The target was a tetratricopeptide repeat protein from Streptomyces.

Target sequence: MLPEAMRMEVEVALRAVRTAQERLFGVYDPDFLDSSYGLQLVLANLGRRQESITLLRDTVAGRRSALGPEHPLTLRARASLLEALPAAEVATEEGGALLSLPAECDRLLGPDHTVAIGAAHNHAWALYLLGASRRPTRKFDGSPTRMCGASAPSTRSCWQPGNSSPGPGRRSATPIWGSG

Starting minibinder: EKFIKGQLIYILKNMKAAVKRLEDAGDDDEPSSEEYEELIEELEKIFAELFRELEEEEEEEEEE

Backbone model:
């Protein structure tokens, strides 16, 4: 059990390291981007969701520029961003672009890659959030994603089971993924 | 808490490596050696305490 105060001390130290990396190596440096990703993990764990999302956006942009849009680390950050976004932002252009992520991950990494599997789970979660008044079925969410068989991401939202119990702490964008 | 433990270990290892790189880069850079030494010392304290807690938790779970 890690106390909250210790997690906040990690945040402070990580910010200091990240700031120095920016000054010396710039925002496209892989280590700076790793620190940014780590900082967002700590912030999300502390419940500071918006700060986490801001850092994830920066991390995605920086990794895309430094490593390319198809690099596994870039895809990982995009998947984490999709998981972190609230329903209102999933409906925006940014969230819409992230909805194609599972097909991209399947094509680029293969359906058995942990990033591809996670993207499929996050896509199902995003569709759930977009249809908050019309929830997708839990059977569908559980069955297709229990292995690596997720395919075209958006064609599976044609049925609605009604307002059964949603994922408990999951109604409010609780992160599904941990570190990889 | 498994989530935070594994990610925290990853983060702390990355931070230690990053500080080492920052220290190596700093002979003519704007940051001073003293600033990096202080940061390293702070990280070592945090790291040592977190590892001690992680080992303590593992020991309690392994006890029968």
């Amino acid at each position: 059990m890690l106390p909250e105060a210790m997690r906040m001390e990690v945040e402070v130290a990580l910010r200091a390291v990240r700031t120095a990396q920016e000054r010396l190596f710039g925002v496209y440096d892989p280590d700076f981007l790793d620190s940014s990703y780590g900082l967002q993990l700590v912030l999300a764990n502390l419940g500071r969701r918006q700060e986490s999302i801001t850092l994830l956006r920066d991390t995605v942009a920086g990794r895309r520029s430094a490593l390319g849009p198809e690099h596994p680390l870039t895809l990982r950050a995009r998947a984490s961003l999709l998981e972190a976004l609230p329903a209102a932002e999933v409906a925006t252009e940014e969230g819409g672009a992230l909805l194609s992520l599972p097909a991209e991950c399947d094509r680029l990494l293969g359906p058995d890659h942990t990033v591809a599997i996670g993207a499929a789970h996050n896509h199902a979660w995003a569709l759930y959030l977009l249809g908050a008044s019309r929830r997708p079925t839990r059977k569908f969410d559980g069955s297709p994603t229990r292995m690596c068989g997720a395919s075209a991401p958006s064609t599976r939202s044609c049925w609605q089971p009604g307002n059964s119990s949603p994922g408990p702490g999951r109604r409010s964008a609780t992160p599904i993924w941990g570190s990889g | 808490e498994k989530f935070i433990k594994g990610q925290l270990i990853y983060i702390l290892k990355n931070m230690k490596a990053a500080v080492k790189r920052l220290e190596d880069a700093g002979d003519d850079d704007e940051p001073s050696s003293e600033e990096y030494e202080e940061l390293i010392e702070e990280l070592e304290k945090i790291f040592a305490e977190l590892f001690r807690e992680l080992e303590e938790e593992e020991e309690e779970e392994e006890e029968e």

Every structure and effect on binding here was a computed best guess, and none was measured.

The first design made the binder substitutions L22F+L39S. L22, on helix 1, had rested against target A20, Q21 and F25, while L39, on helix 2, grazed target A16. The predicted interface was less stable, so the start remained the running best. No reliable pose emerged. Perhaps phenylalanine was too bulky for that spot, though the serine could also have been responsible.

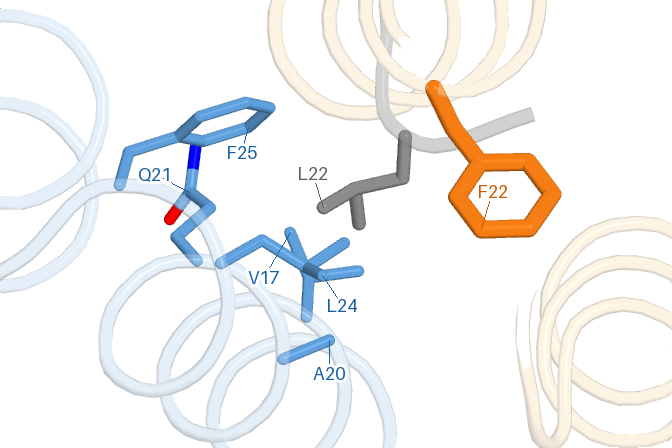
L22F is overlaid on the earlier pose near target A20, Q21 and F25, with the old side chain gray, the new one orange and target residues blue. Here and below, any dashes link polar atoms that lie close in one sampled model; the text goes by what most predictions agree on, which may be fewer bonds.

Next came L8M+D29F. Binder L8 had touched target L2, and the binder's loop residue D29 had no lasting partner. The computed effect on binding was about neutral, and neither was kept. In a shifted pose, M8 reached target L2, R7 and V10, and F29 met target L24, so added contacts alone did not ensure a gain.

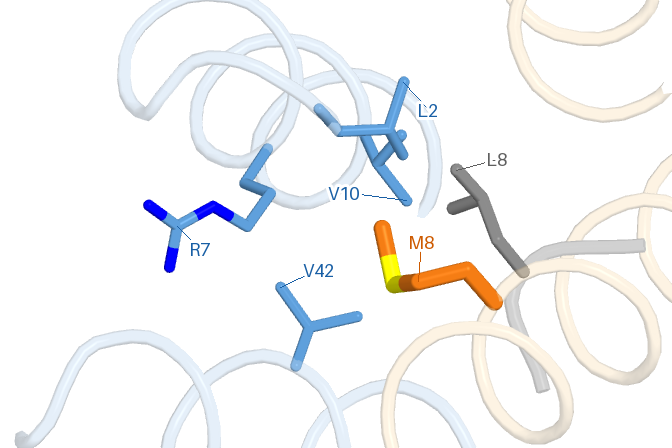
L8M is shown with target L2, R7, V10 and V42.

F3H+Q7R+L8F+L22Q changed helix 1, where F3 had touched target N45, Q7 target L41, L8 target L2, and L22 the patch around target F25. There was reason to expect weaker binding, and the design was dropped. It could not be placed with confidence. A polar glutamine may have suited that largely nonpolar patch poorly, but no substitution was isolated.

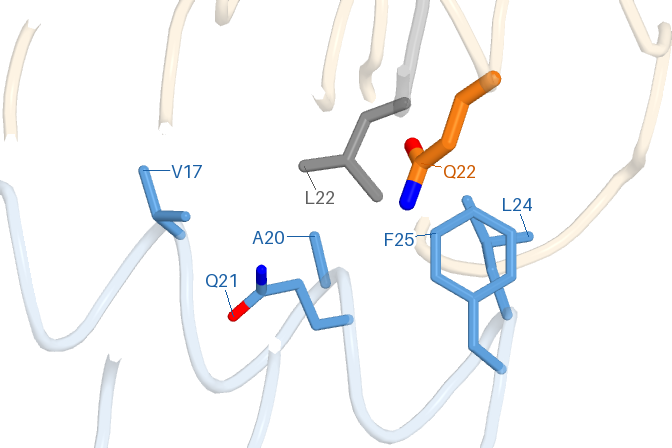
L22Q is overlaid on the earlier pose beside target V17, A20, Q21 and F25.

In I4Y+A25E, the old I4 had leaned on target N45, and A25 on target F25. Introducing the pair left predicted affinity about level, and the running best stood. Both new residues kept the same partners, suggesting room for larger side chains.

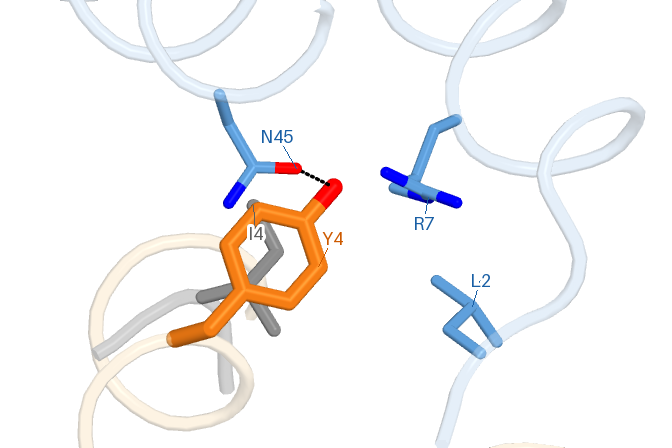
I4Y is shown with target L2, R7 and N45.

E1D+I11H replaced E1, which brushed target M1, and I11, which sat against target L14 and G38. The modelled interface was less stable, and the pair was discarded. No dependable pose was found. Since E1D was conservative, the likelier cause was a polar ring displacing a snug hydrophobic side chain.

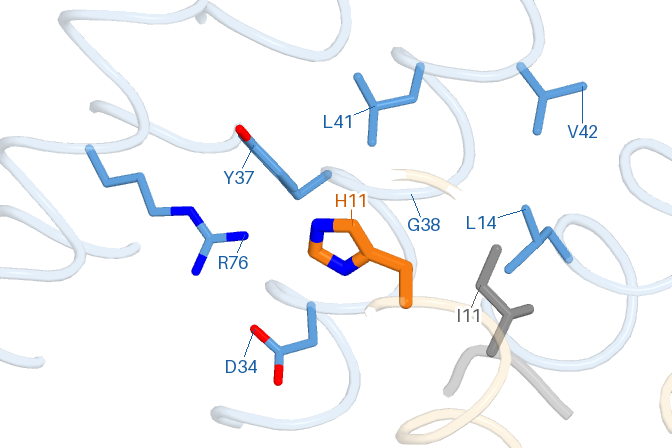
I11H is shown among target L14, Y37, G38 and L41.

Q7E+L50S altered Q7, beside target L41, and L50, which lay against target L2 and M6 from helix 2. The predicted effect was roughly nil, and neither was retained. The pose moved, with E7 still on target L41 and S50 lacking a steady partner. The leucine's packing was apparently dispensable here.

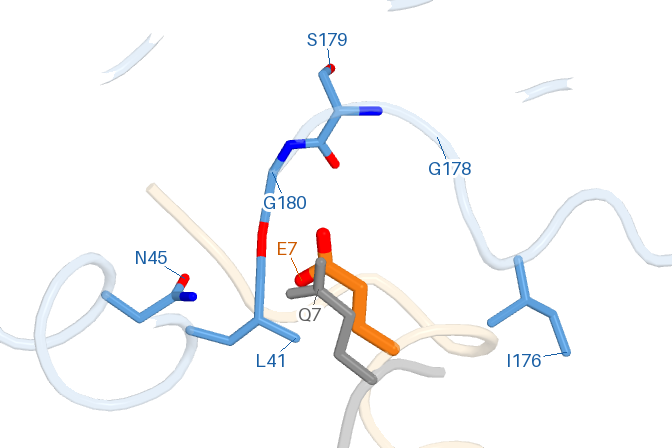
Q7E is shown near target L41 and N45.

I4V+E64A trimmed I4, which touched target N45, and the binder's last residue, which had no regular contact. There was reason to expect stronger binding, and this became the running best. Neither new residue held on to the target, so their contacts did not explain the gain, although the binder did settle differently.

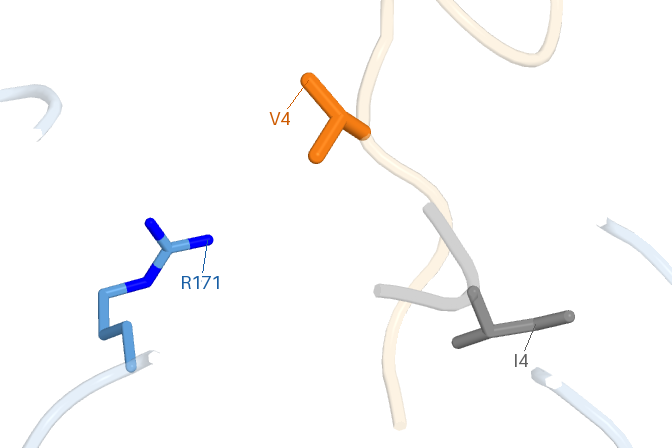
I4V is shown near target R171, with the old binder overlaid on the new pose.

On that background came E1Y+R21I+L22I+L39K. E1 now had a backbone hydrogen bond with target N45, and R21 lay on target F25 while forming salt bridges to target D29 and D31. L22 touched target V17, A20, Q21 and F25, and L39 touched target A13. These substitutions sharply lowered predicted affinity and were rejected. No trustworthy pose remained. Removing the arginine's charge and putting lysine at a nonpolar contact were both plausible causes.

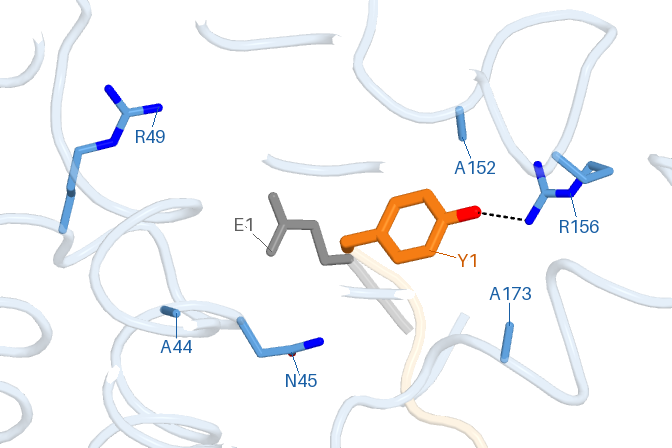
E1Y is shown near target A44, N45 and R49.

Then came Y10W+N14H+M15L+E53D. Y10 had touched target Y37 and hydrogen-bonded to target R63, while N14 only skimmed target D34. M15 had rested on target A13, L14 and V17, and E53 on target L2. The predicted interface was more stable, and all four were carried forward. In the new pose, W10 met target D34, L15 kept methionine's partners, and D53 had none. H14 nestled against target D31, D34 and S35, hydrogen-bonding to that serine's side chain and backbone. This polar fit may have helped, though it was never tested alone.

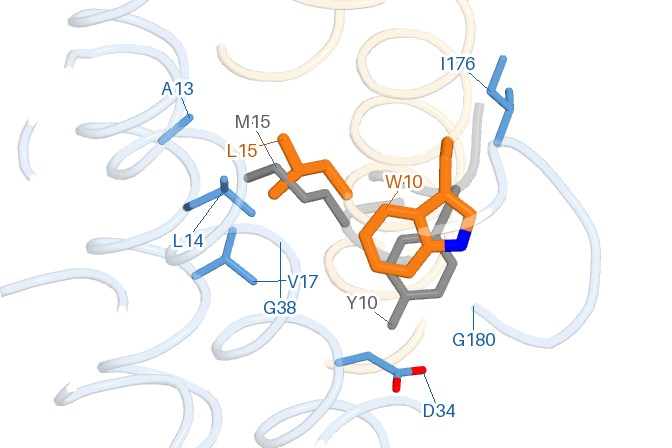
Y10W and M15L are shown with target A13, L14, V17 and D34.

E1S+F3R replaced E1, with its backbone hydrogen bond to target N45, and F3, which lay across target R7, V42 and N45. The computed effect was favorable, giving a new running best. As the binder shifted, S1 grazed target M1, and binder D53 hydrogen-bonded to that residue's backbone. R3 formed a salt bridge with target E83 and a hydrogen bond to the backbone of target N163. These polar links possibly outweighed the lost aromatic packing.

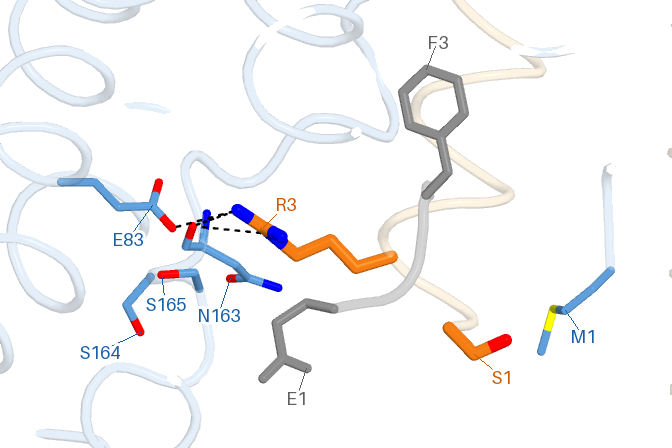
E1S+F3R is shown with target M1, E83 and N163, the old binder overlaid on the new pose.

In L12F+R21I, the old L12 had scarcely reached target V10, whereas R21 engaged target F25, D29 and D31. There was reason to expect much weaker binding, and the running best stayed. I21 still touched target F25 but made no salt bridges, and F12 found no steady partner. The pose changed, separating binder I46 from target V10 and binder D53 from target M1. Both designs containing R21I suffered large predicted losses, which implicated the missing charge pairing without proving it.

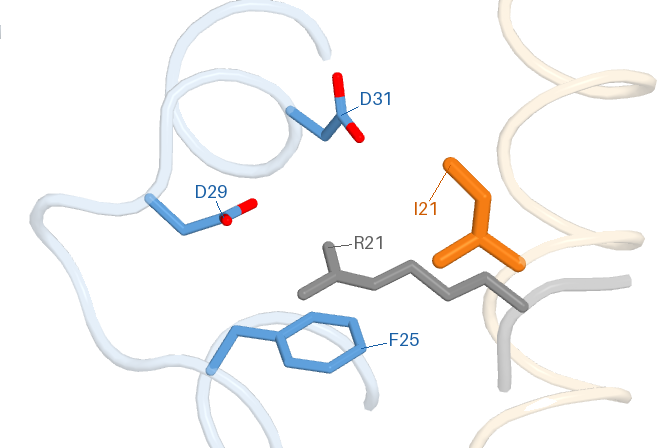
R21I is shown with target F25, D29 and D31.

L8F+F51V changed L8, still against target L2, and F51, which had no stable target contact. Introducing them raised predicted affinity, and both were kept. In an adjusted pose, F8 spread across target M1, L2, R7, V10, V42 and N45, while V51 stayed unengaged. The broad ring probably filled space that leucine could not, including surface once covered by binder F3. L8F had also appeared in the third design, so a rejected combination did not rule out its parts.

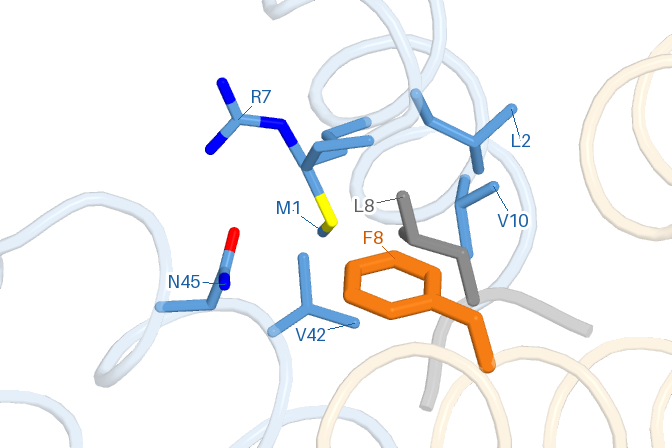
L8F is shown among target M1, L2, R7, V10, V42 and N45.

G26L+P31D altered two binder residues flanking the loop between the helices, neither in steady contact with the target. The modelled interface was more stable, and this became the running best. The pose shifted and L26 reached target L24, while binder D31 remained free. Extra hydrophobic packing, or leucine's greater helix preference over glycine, could have accounted for it, though P31D might have contributed.

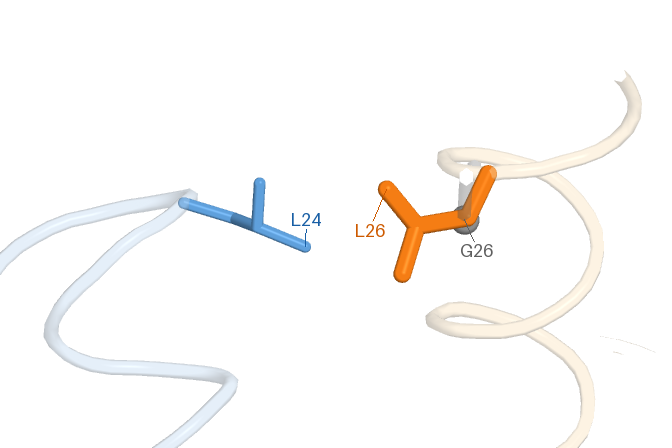
G26L is shown beside target L24.

R3E+A17Q reversed the charge of R3, by now only brushing target E83, and enlarged the unengaged A17. The predicted effect was about neutral, and neither was adopted. The binder moved, and neither new residue made lasting contact. The earlier salt bridge at position 3 seemed unnecessary by this stage.

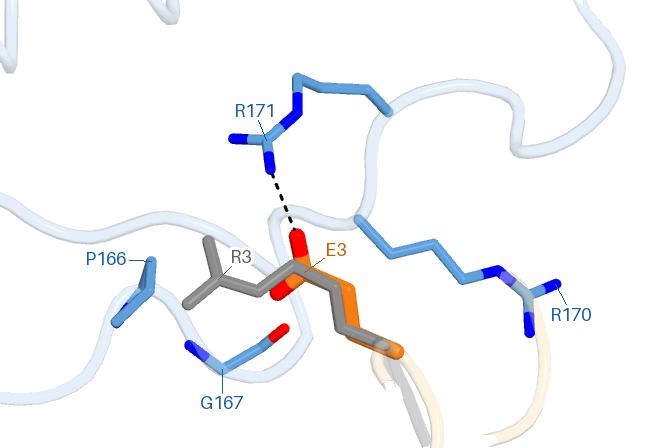
R3E is shown near target P166, R170 and R171, with the old binder overlaid on the new pose.

L22I+E34I changed L22, seated on target V17, A20, Q21 and F25, and E34 on helix 2, which had no steady partner. There was reason to expect weaker binding, and the pair was set aside. In the altered pose, I22 traded target F25 for target L24, I34 remained unengaged, and binder K5 lost target M1. Every design replacing L22 had fared worse, suggesting that leucine's shape mattered, although other substitutions always came along.

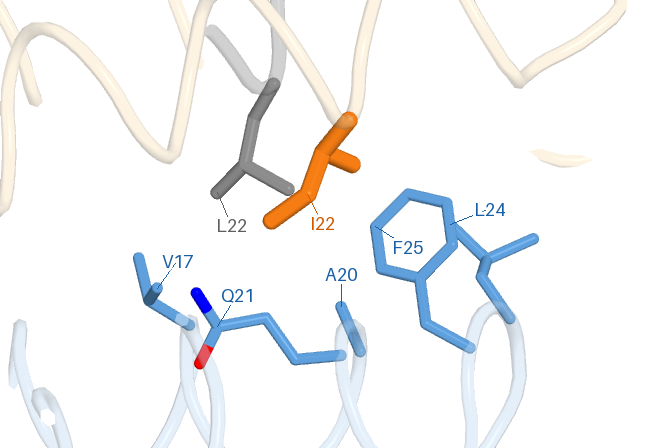
L22I is shown with target V17, A20, Q21, L24 and F25.

The overall best was therefore the design completed by G26L+P31D, which was predicted to bind far better than the start. It carried E1S+F3R+I4V+L8F+Y10W+N14H+M15L+G26L+P31D+F51V+E53D+E64A.

Final sequence: SKRVKGQFIWILKHLKAAVKRLEDALDDDEDSSEEYEELIEELEKIFAELVRDLEEEEEEEEEA

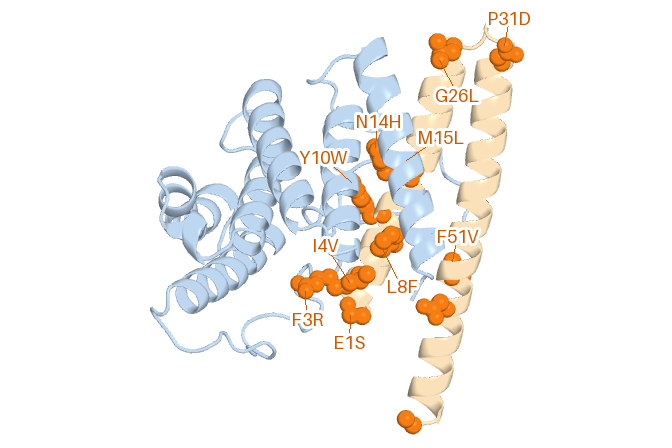
The final complex shows the target in pale blue and the binder in pale orange, with side chains changed from the start as orange spheres.

The predictions favored a binder whose first helix matched the target patch by patch. Nonpolar packing came from an aromatic F8 near target L2, V10 and V42, aliphatic I11 and L15 around target L14, L22 against target V17 and F25, and L26 on target L24. The target's acidic stretch was met by W10 on target D34 and Y37, a hydrogen-bonding H14 at target S35, and a positive R21 bridging target D29 and D31. Helix 2 added packing, including I46 on target L2, M6 and V10, and both helices touched target W177, though those contacts were not tested in isolation.

The predictions tolerated varied side chains at binder positions 3 and 4. They disfavored designs that put histidine at position 11, swapped L22 for an aromatic, polar or beta-branched residue, or, most strongly, replaced the charged R21 with isoleucine.